The target is a PilZ domain-containing protein from Novosphingobium; the sequence may cover only one domain.

Target sequence: MTTGRRGNGRLHVRLPARLVTHTATRQVVLSDLSCNGARVLMHEPLAIGCEVVLEWDRFDAFGTVVWCHADRSGIAFIDPVEKAVLIATRALDDRARLPQDRELVRQVAKRWVEGSARL

Starting binder, a 92-residue minibinder: QKEDDEREARRIWRRFRIIARWLEKSSDDDDAREIREIIERFREDGNFDFRRLYEFVDALIENYGDRLDDGLRRIFRKLERYIRKRLEREKR

The site is a set of strands and adjoining loops. Target Val20, Val53, Phe62 and Ile78 offer nonpolar surface, bordered by Arg18 and the acidic Glu51, Glu55, Asp60 and Asp79. The binder meets it with helices 1 and 4. All structures and binding effects here are computed, not measured in a laboratory.

## Mutant 1: R74Q

In our computational screen, R74Q is predicted to weaken binding sharply. Binder Arg74, on helix 4, forms a salt bridge with target Glu55 while lying near the like-charged target Arg18. With glutamine, no reliable pose emerges. The bridge seems to outweigh the repulsion, and Arg74 stays.

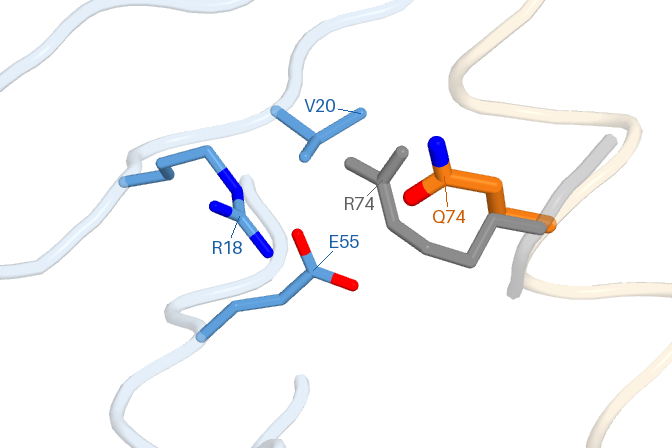
R74Q laid onto the earlier pose near target Arg18, Val20 and Glu55, with the old side chain gray, the new one orange and target residues blue. In every panel, a dashed line is a polar contact in that particular model; the text follows the consensus of the predictions, so the two can differ.

## Mutant 2: I75T

In terms of predicted binding, I75T is a step backward from the starting design. Binder Ile75, also on helix 4, rests against target Val20, Val53, Glu55 and Phe62, whereas the threonine mutant has no dependable placement. A smaller side chain bearing a hydroxyl probably suits this mostly nonpolar patch poorly.

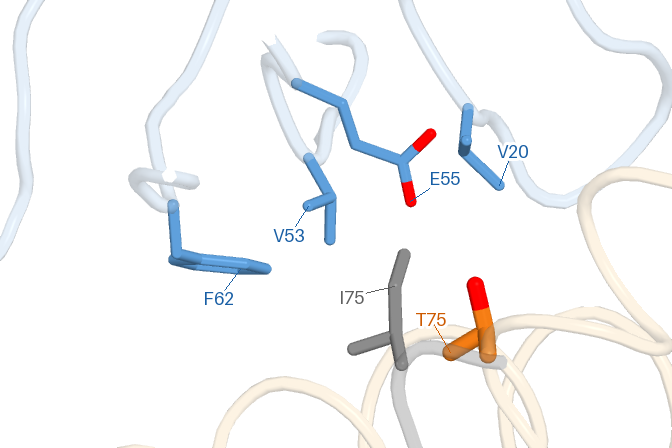
I75T with target Val20, Val53, Glu55 and Phe62.

## Mutant 3: R14Y, D69F, I75P

Given R14Y, D69F and I75P, the model expects greatly diminished binding. The edits remove binder Arg14's salt bridge to target Asp79, replace a loop aspartate that skims the target, and swap out the well-packed Ile75. The complex becomes uncertain. Proline could disrupt helix 4, but the three effects cannot be separated.

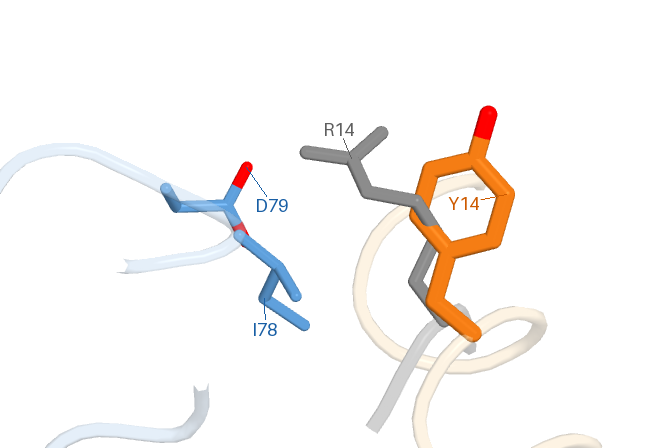
R14Y laid onto the earlier pose beside target Ile78 and Asp79.

## Mutant 4: D69T

D69T makes the binder engage the target better in the prediction. In its loop, binder Asp69 only brushes target Thr21, Thr23 and Ala24; threonine settles against Thr23. An uncharged side chain with a methyl group may fit more easily beside this neutral target loop. This becomes the best design so far.

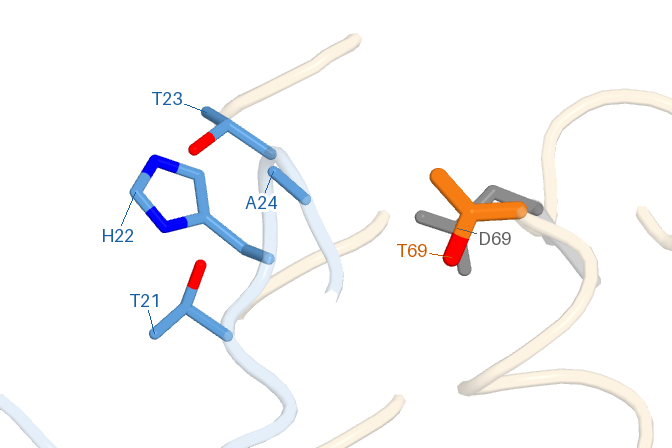
D69T with target Thr21, His22, Thr23 and Ala24.

## Mutant 5: K25R

K25R is likely about neutral for predicted binding, relative to the best design so far. Binder Lys25, on helix 1, grazes target His22, and arginine grazes both His22 and Glu51. The charge is conserved and no firm contact forms. Lysine stays.

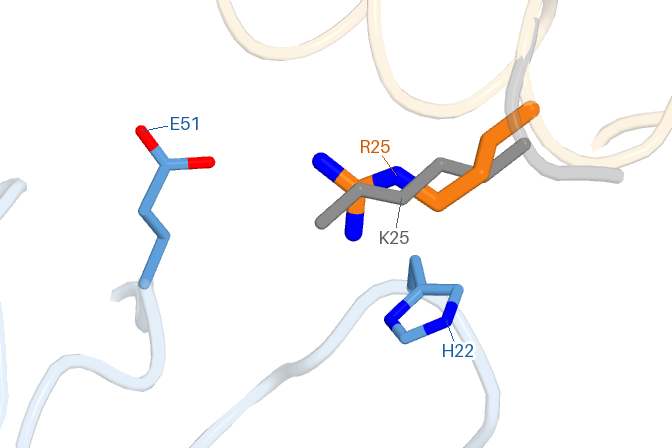
K25R beside target His22 and Glu51.

## Mutant 6: I19K

Modelled binding by the I19K mutant trails far behind that of the best design so far. Binder Ile19, on helix 1, lies against target Phe62; with lysine, the binder cannot be placed with confidence. The likely cost is putting a charge where a nonpolar side chain covers an aromatic ring.

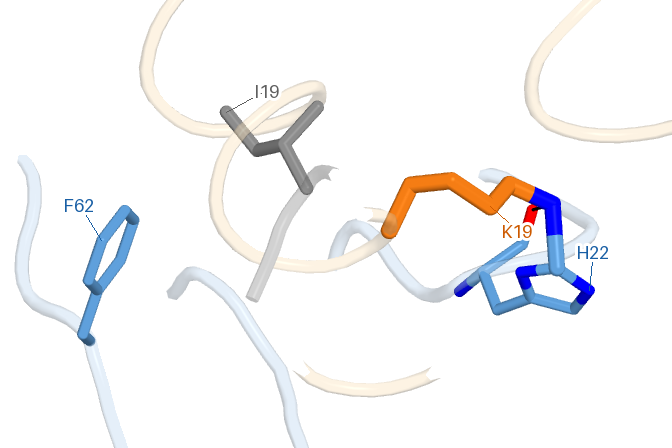
I19K with target His22 and Phe62.

## Mutant 7: R11Q, R15K, K25A

In the screen, R11Q, R15K and K25A are predicted to leave binding about unchanged. Along binder helix 1, Gln11 sits closer against target Asp79 than arginine did. Lys15 keeps the contact with target Phe62 but drops the salt bridge to Asp79, and Ala25 gives up a faint touch on target His22. These positions appear tolerant, though gains and losses might cancel. None of the edits is kept.

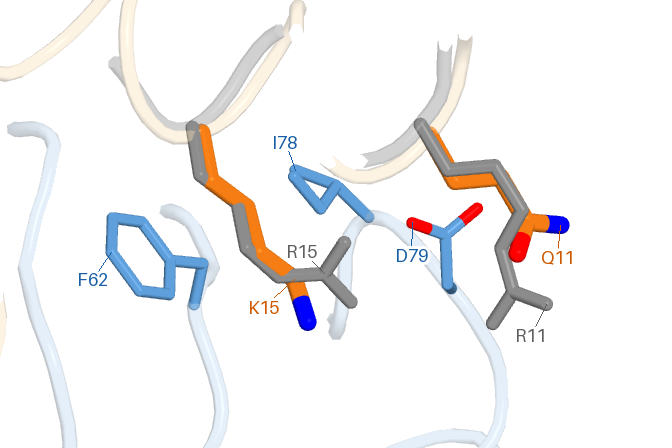
R15K and R11Q with target Phe62, Ile78 and Asp79.

## Mutant 8: R14H, G71D, L72A

In terms of computed binding, R14H, G71D and L72A together are a large improvement over the best design so far. On helix 4, binder Gly71 hardly reached the target, but Asp71 forms a salt bridge with target Arg18, hydrogen-bonds to Thr25 and leans on Val20. Binder Ala72 gives up most of leucine's contact with target Val20 and His22, and binder His14 loses arginine's bridge to target Asp79.

Elsewhere, binder Arg21, Trp22 and Lys25 gain packing against target Glu51, Val20 and His22, respectively. Binder Trp22 loses a hydrogen bond to target Glu51, and binder Ile75 leaves target Glu55. Asp71's polar contacts are a plausible source of the gain, but no mutant isolates them. All three edits carry forward.

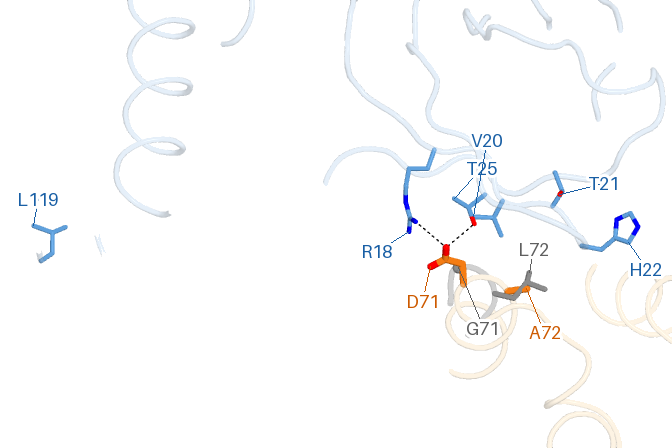
G71D and L72A with target Arg18, Val20, Thr21, His22 and Thr25.

## Mutant 9: W22F, R74A

Given W22F and R74A, the model expects much weaker binding. Binder Trp22, on helix 1, spans target Val20 to His22 and Glu51 to Val53, and hydrogen-bonds to the Glu51 backbone. Phenylalanine is smaller and has no ring NH to donate, while Ala74 cannot bridge to target Glu55. No trustworthy pose results. Either edit could contribute, and losing Arg74 was already costly alone.

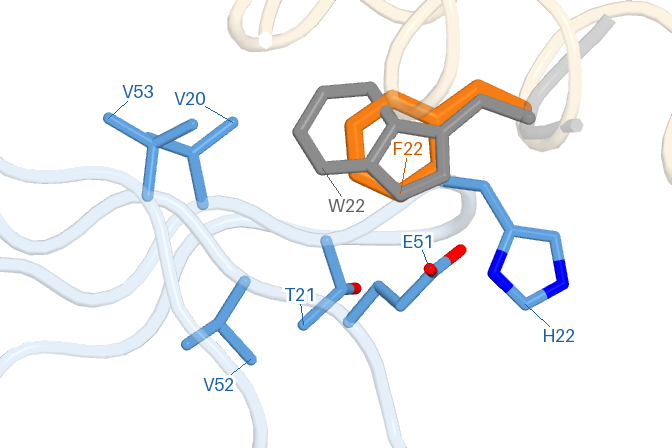
W22F laid onto the earlier pose among target Val20, Thr21, His22, Glu51, Val52 and Val53.

## Mutant 10: I18F, I19L, F48G

I18F, I19L and F48G make the binder a better predicted partner for the target. On helix 1, binder Phe18 keeps isoleucine's contacts with target Glu51, Phe62 and Ile78 and extends to Val52, Val53 and Gly63. Binder Leu19 still covers target Phe62, and loop position 48 has no stable target contact before or after.

Binder His14 now packs against and hydrogen-bonds to target Asp79, and binder Arg15 bridges to target Asp60, while binder Arg21 loses its packing on target Glu51. Broader coverage of the strands by the ring may explain the gain, though the credit belongs to the set. This is the new best design so far.

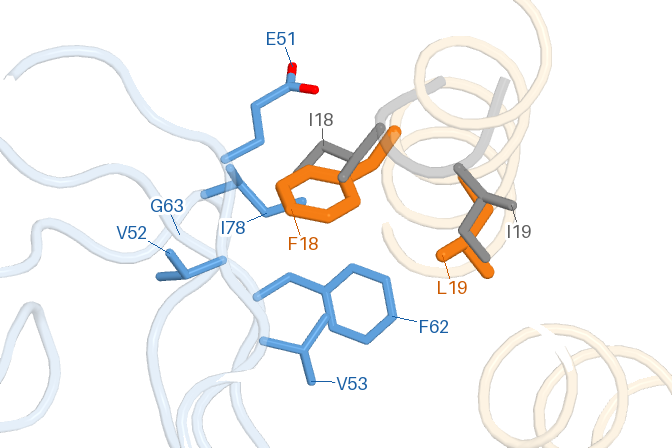
I18F and I19L with target Glu51, Val52, Val53, Phe62, Gly63 and Ile78.

## Mutant 11: R11Q, W22V

R11Q with W22V is predicted to be strongly detrimental relative to the best design so far. Binder Gln11 retains the contact with target Asp79, but Val22 reaches only target His22, leaving the rest of tryptophan's broad footprint. A new bridge from binder Arg7 to target Glu82 does not compensate. Since R11Q was tolerated in mutant 7, the smaller residue at 22 is the likelier cause.

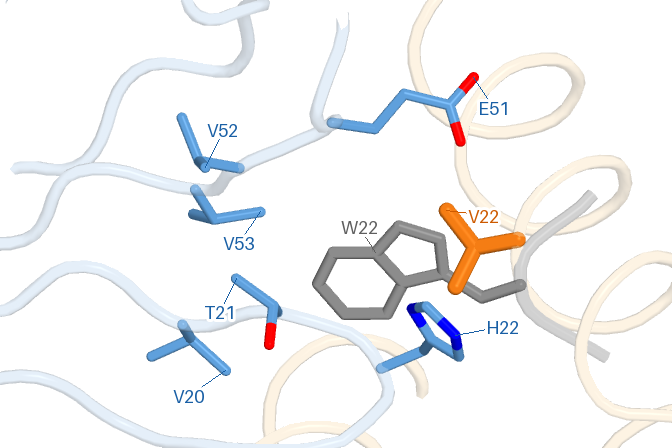
W22V with target Val20, Thr21, His22, Glu51, Val52 and Val53.

## Mutant 12: D29P

Computed binding by the D29P mutant resembles that of the best design so far. Neither residue at this helix 2 position makes lasting contact with the target, and binder Phe18 merely loses touch with target Gly63. The edit is not kept.

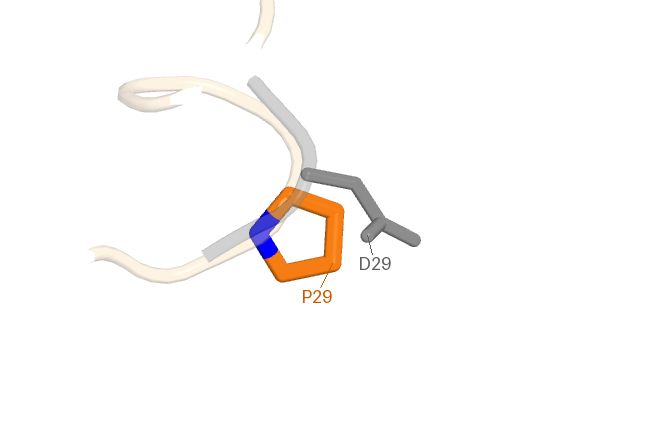
D29P, with no target residue close enough to draw.

## Mutant 13: A9L, R11Q, R15K

In the screen, A9L, R11Q and R15K are predicted to have little effect on binding. Binder position 9 stays off the interface, Gln11 still meets target Asp79, and Lys15 holds target Phe62 while losing the bridge to Asp60. That bridge appears dispensable. The best design so far stands.

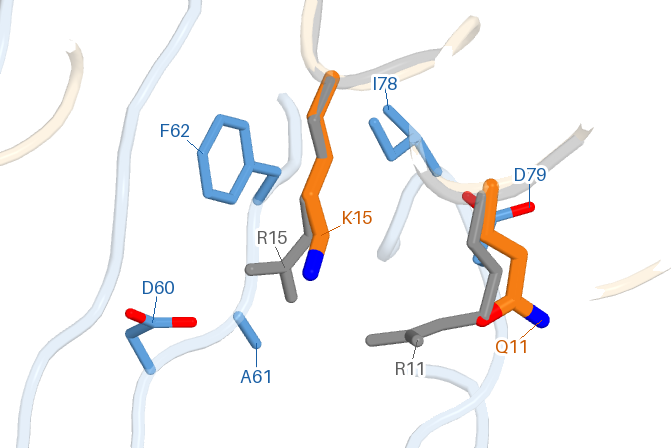
R15K and R11Q with target Asp60, Phe62, Ile78 and Asp79.

## Mutant 14: K2E, R11Q

For modelled binding, K2E with R11Q is neither a clear gain nor a loss. The charge reversal at binder position 2 lies outside the interface, and Gln11 rests on target Asp79 as arginine does, so this contact seems not to need a charge. Neither edit is kept.

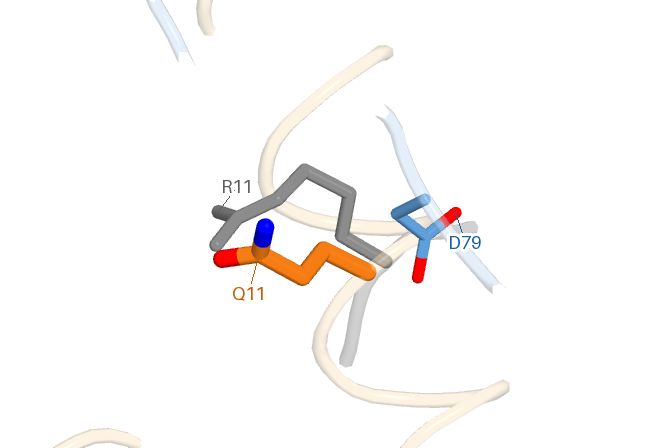
R11Q beside target Asp79.

## Mutant 15: R15K, I38K

Given R15K and I38K, the model expects improved binding over the best design so far. Binder Lys15 again keeps target Phe62 and loses the bridge to Asp60, while position 38, on helix 2, has no settled target contact either way. Binder Trp22 regains a hydrogen bond to target Glu51. R15K appeared in neutral mutants 7 and 13, and the edited residues' own contacts do not explain this gain. Both edits carry forward.

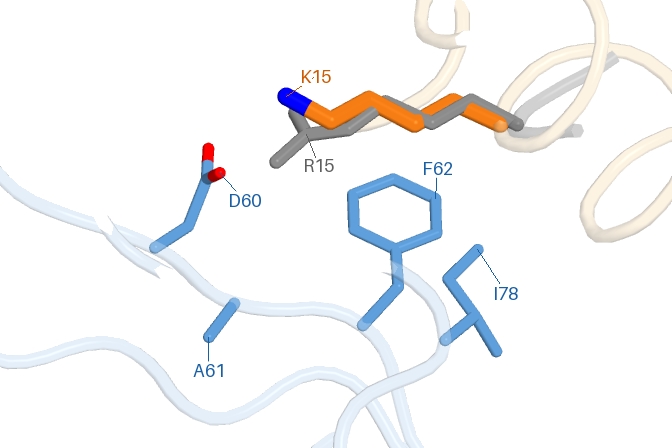
R15K with target Asp60, Ala61, Phe62 and Ile78.

## Mutant 16: H14R, W22F, F42V

H14R, W22F and F42V make predicted binding worse than in the best design so far. Binder Arg14 trades histidine's hydrogen bond and packing on target Asp79 for a salt bridge. Binder Phe22 keeps part of tryptophan's footprint but loses target Val20, Val52 and the hydrogen bond to Glu51. Binder position 42 remains off the interface, and binder Asp71 gains packing on target Thr25. The loss fits the other Trp22 replacements, although each came with other edits.

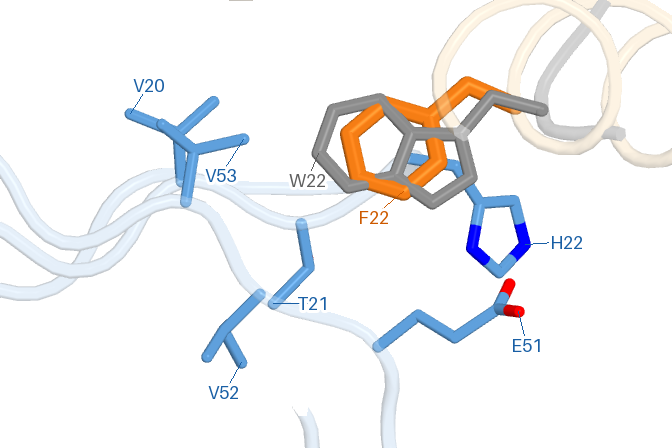
W22F with target Val20, Thr21, His22, Glu51, Val52 and Val53.

## The final design

The best design overall is mutant 15, carrying R14H, R15K, I18F, I19L, I38K, F48G, D69T, G71D and L72A. Its interface is modelled with confidence, and it is predicted to bind far better than the start.

Final sequence: QKEDDEREARRIWHKFRFLARWLEKSSDDDDAREIREKIERFREDGNGDFRRLYEFVDALIENYGDRLTDDARRIFRKLERYIRKRLEREKR

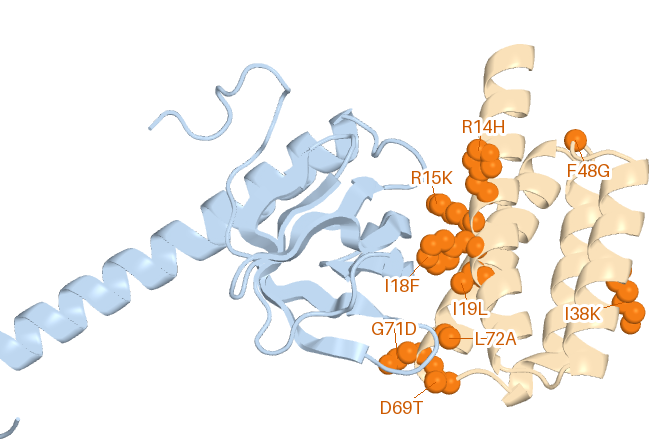
The final complex, with the target pale blue, the binder pale orange and side chains that differ from the start as orange spheres.

## What this target wants

The predictions favor a nonpolar center with matched polar partners around it. On binder helix 1, Trp22 spans target Val20 to His22 and Glu51 to Val53, Phe18 covers the neighboring strand surface, and leucine or isoleucine at 19 covers target Phe62. On helix 4, Ile75 lies across target Val20, Val53 and Phe62.

At the rim, they favor binder Arg74 against target Glu55, an uncharged Thr69 against target Thr23 and, as part of a group of edits, Asp71 against target Arg18 and Thr25. Binder Arg21 and Lys78 bridge to target Glu51 and Asp60 but are untested. Binder positions 11, 15 and 25 tolerate the substitutions tried.

The predictions argue against a charge at binder position 19, a small polar residue or proline at 75, a smaller side chain at 22, and loss of the positive charge at 74.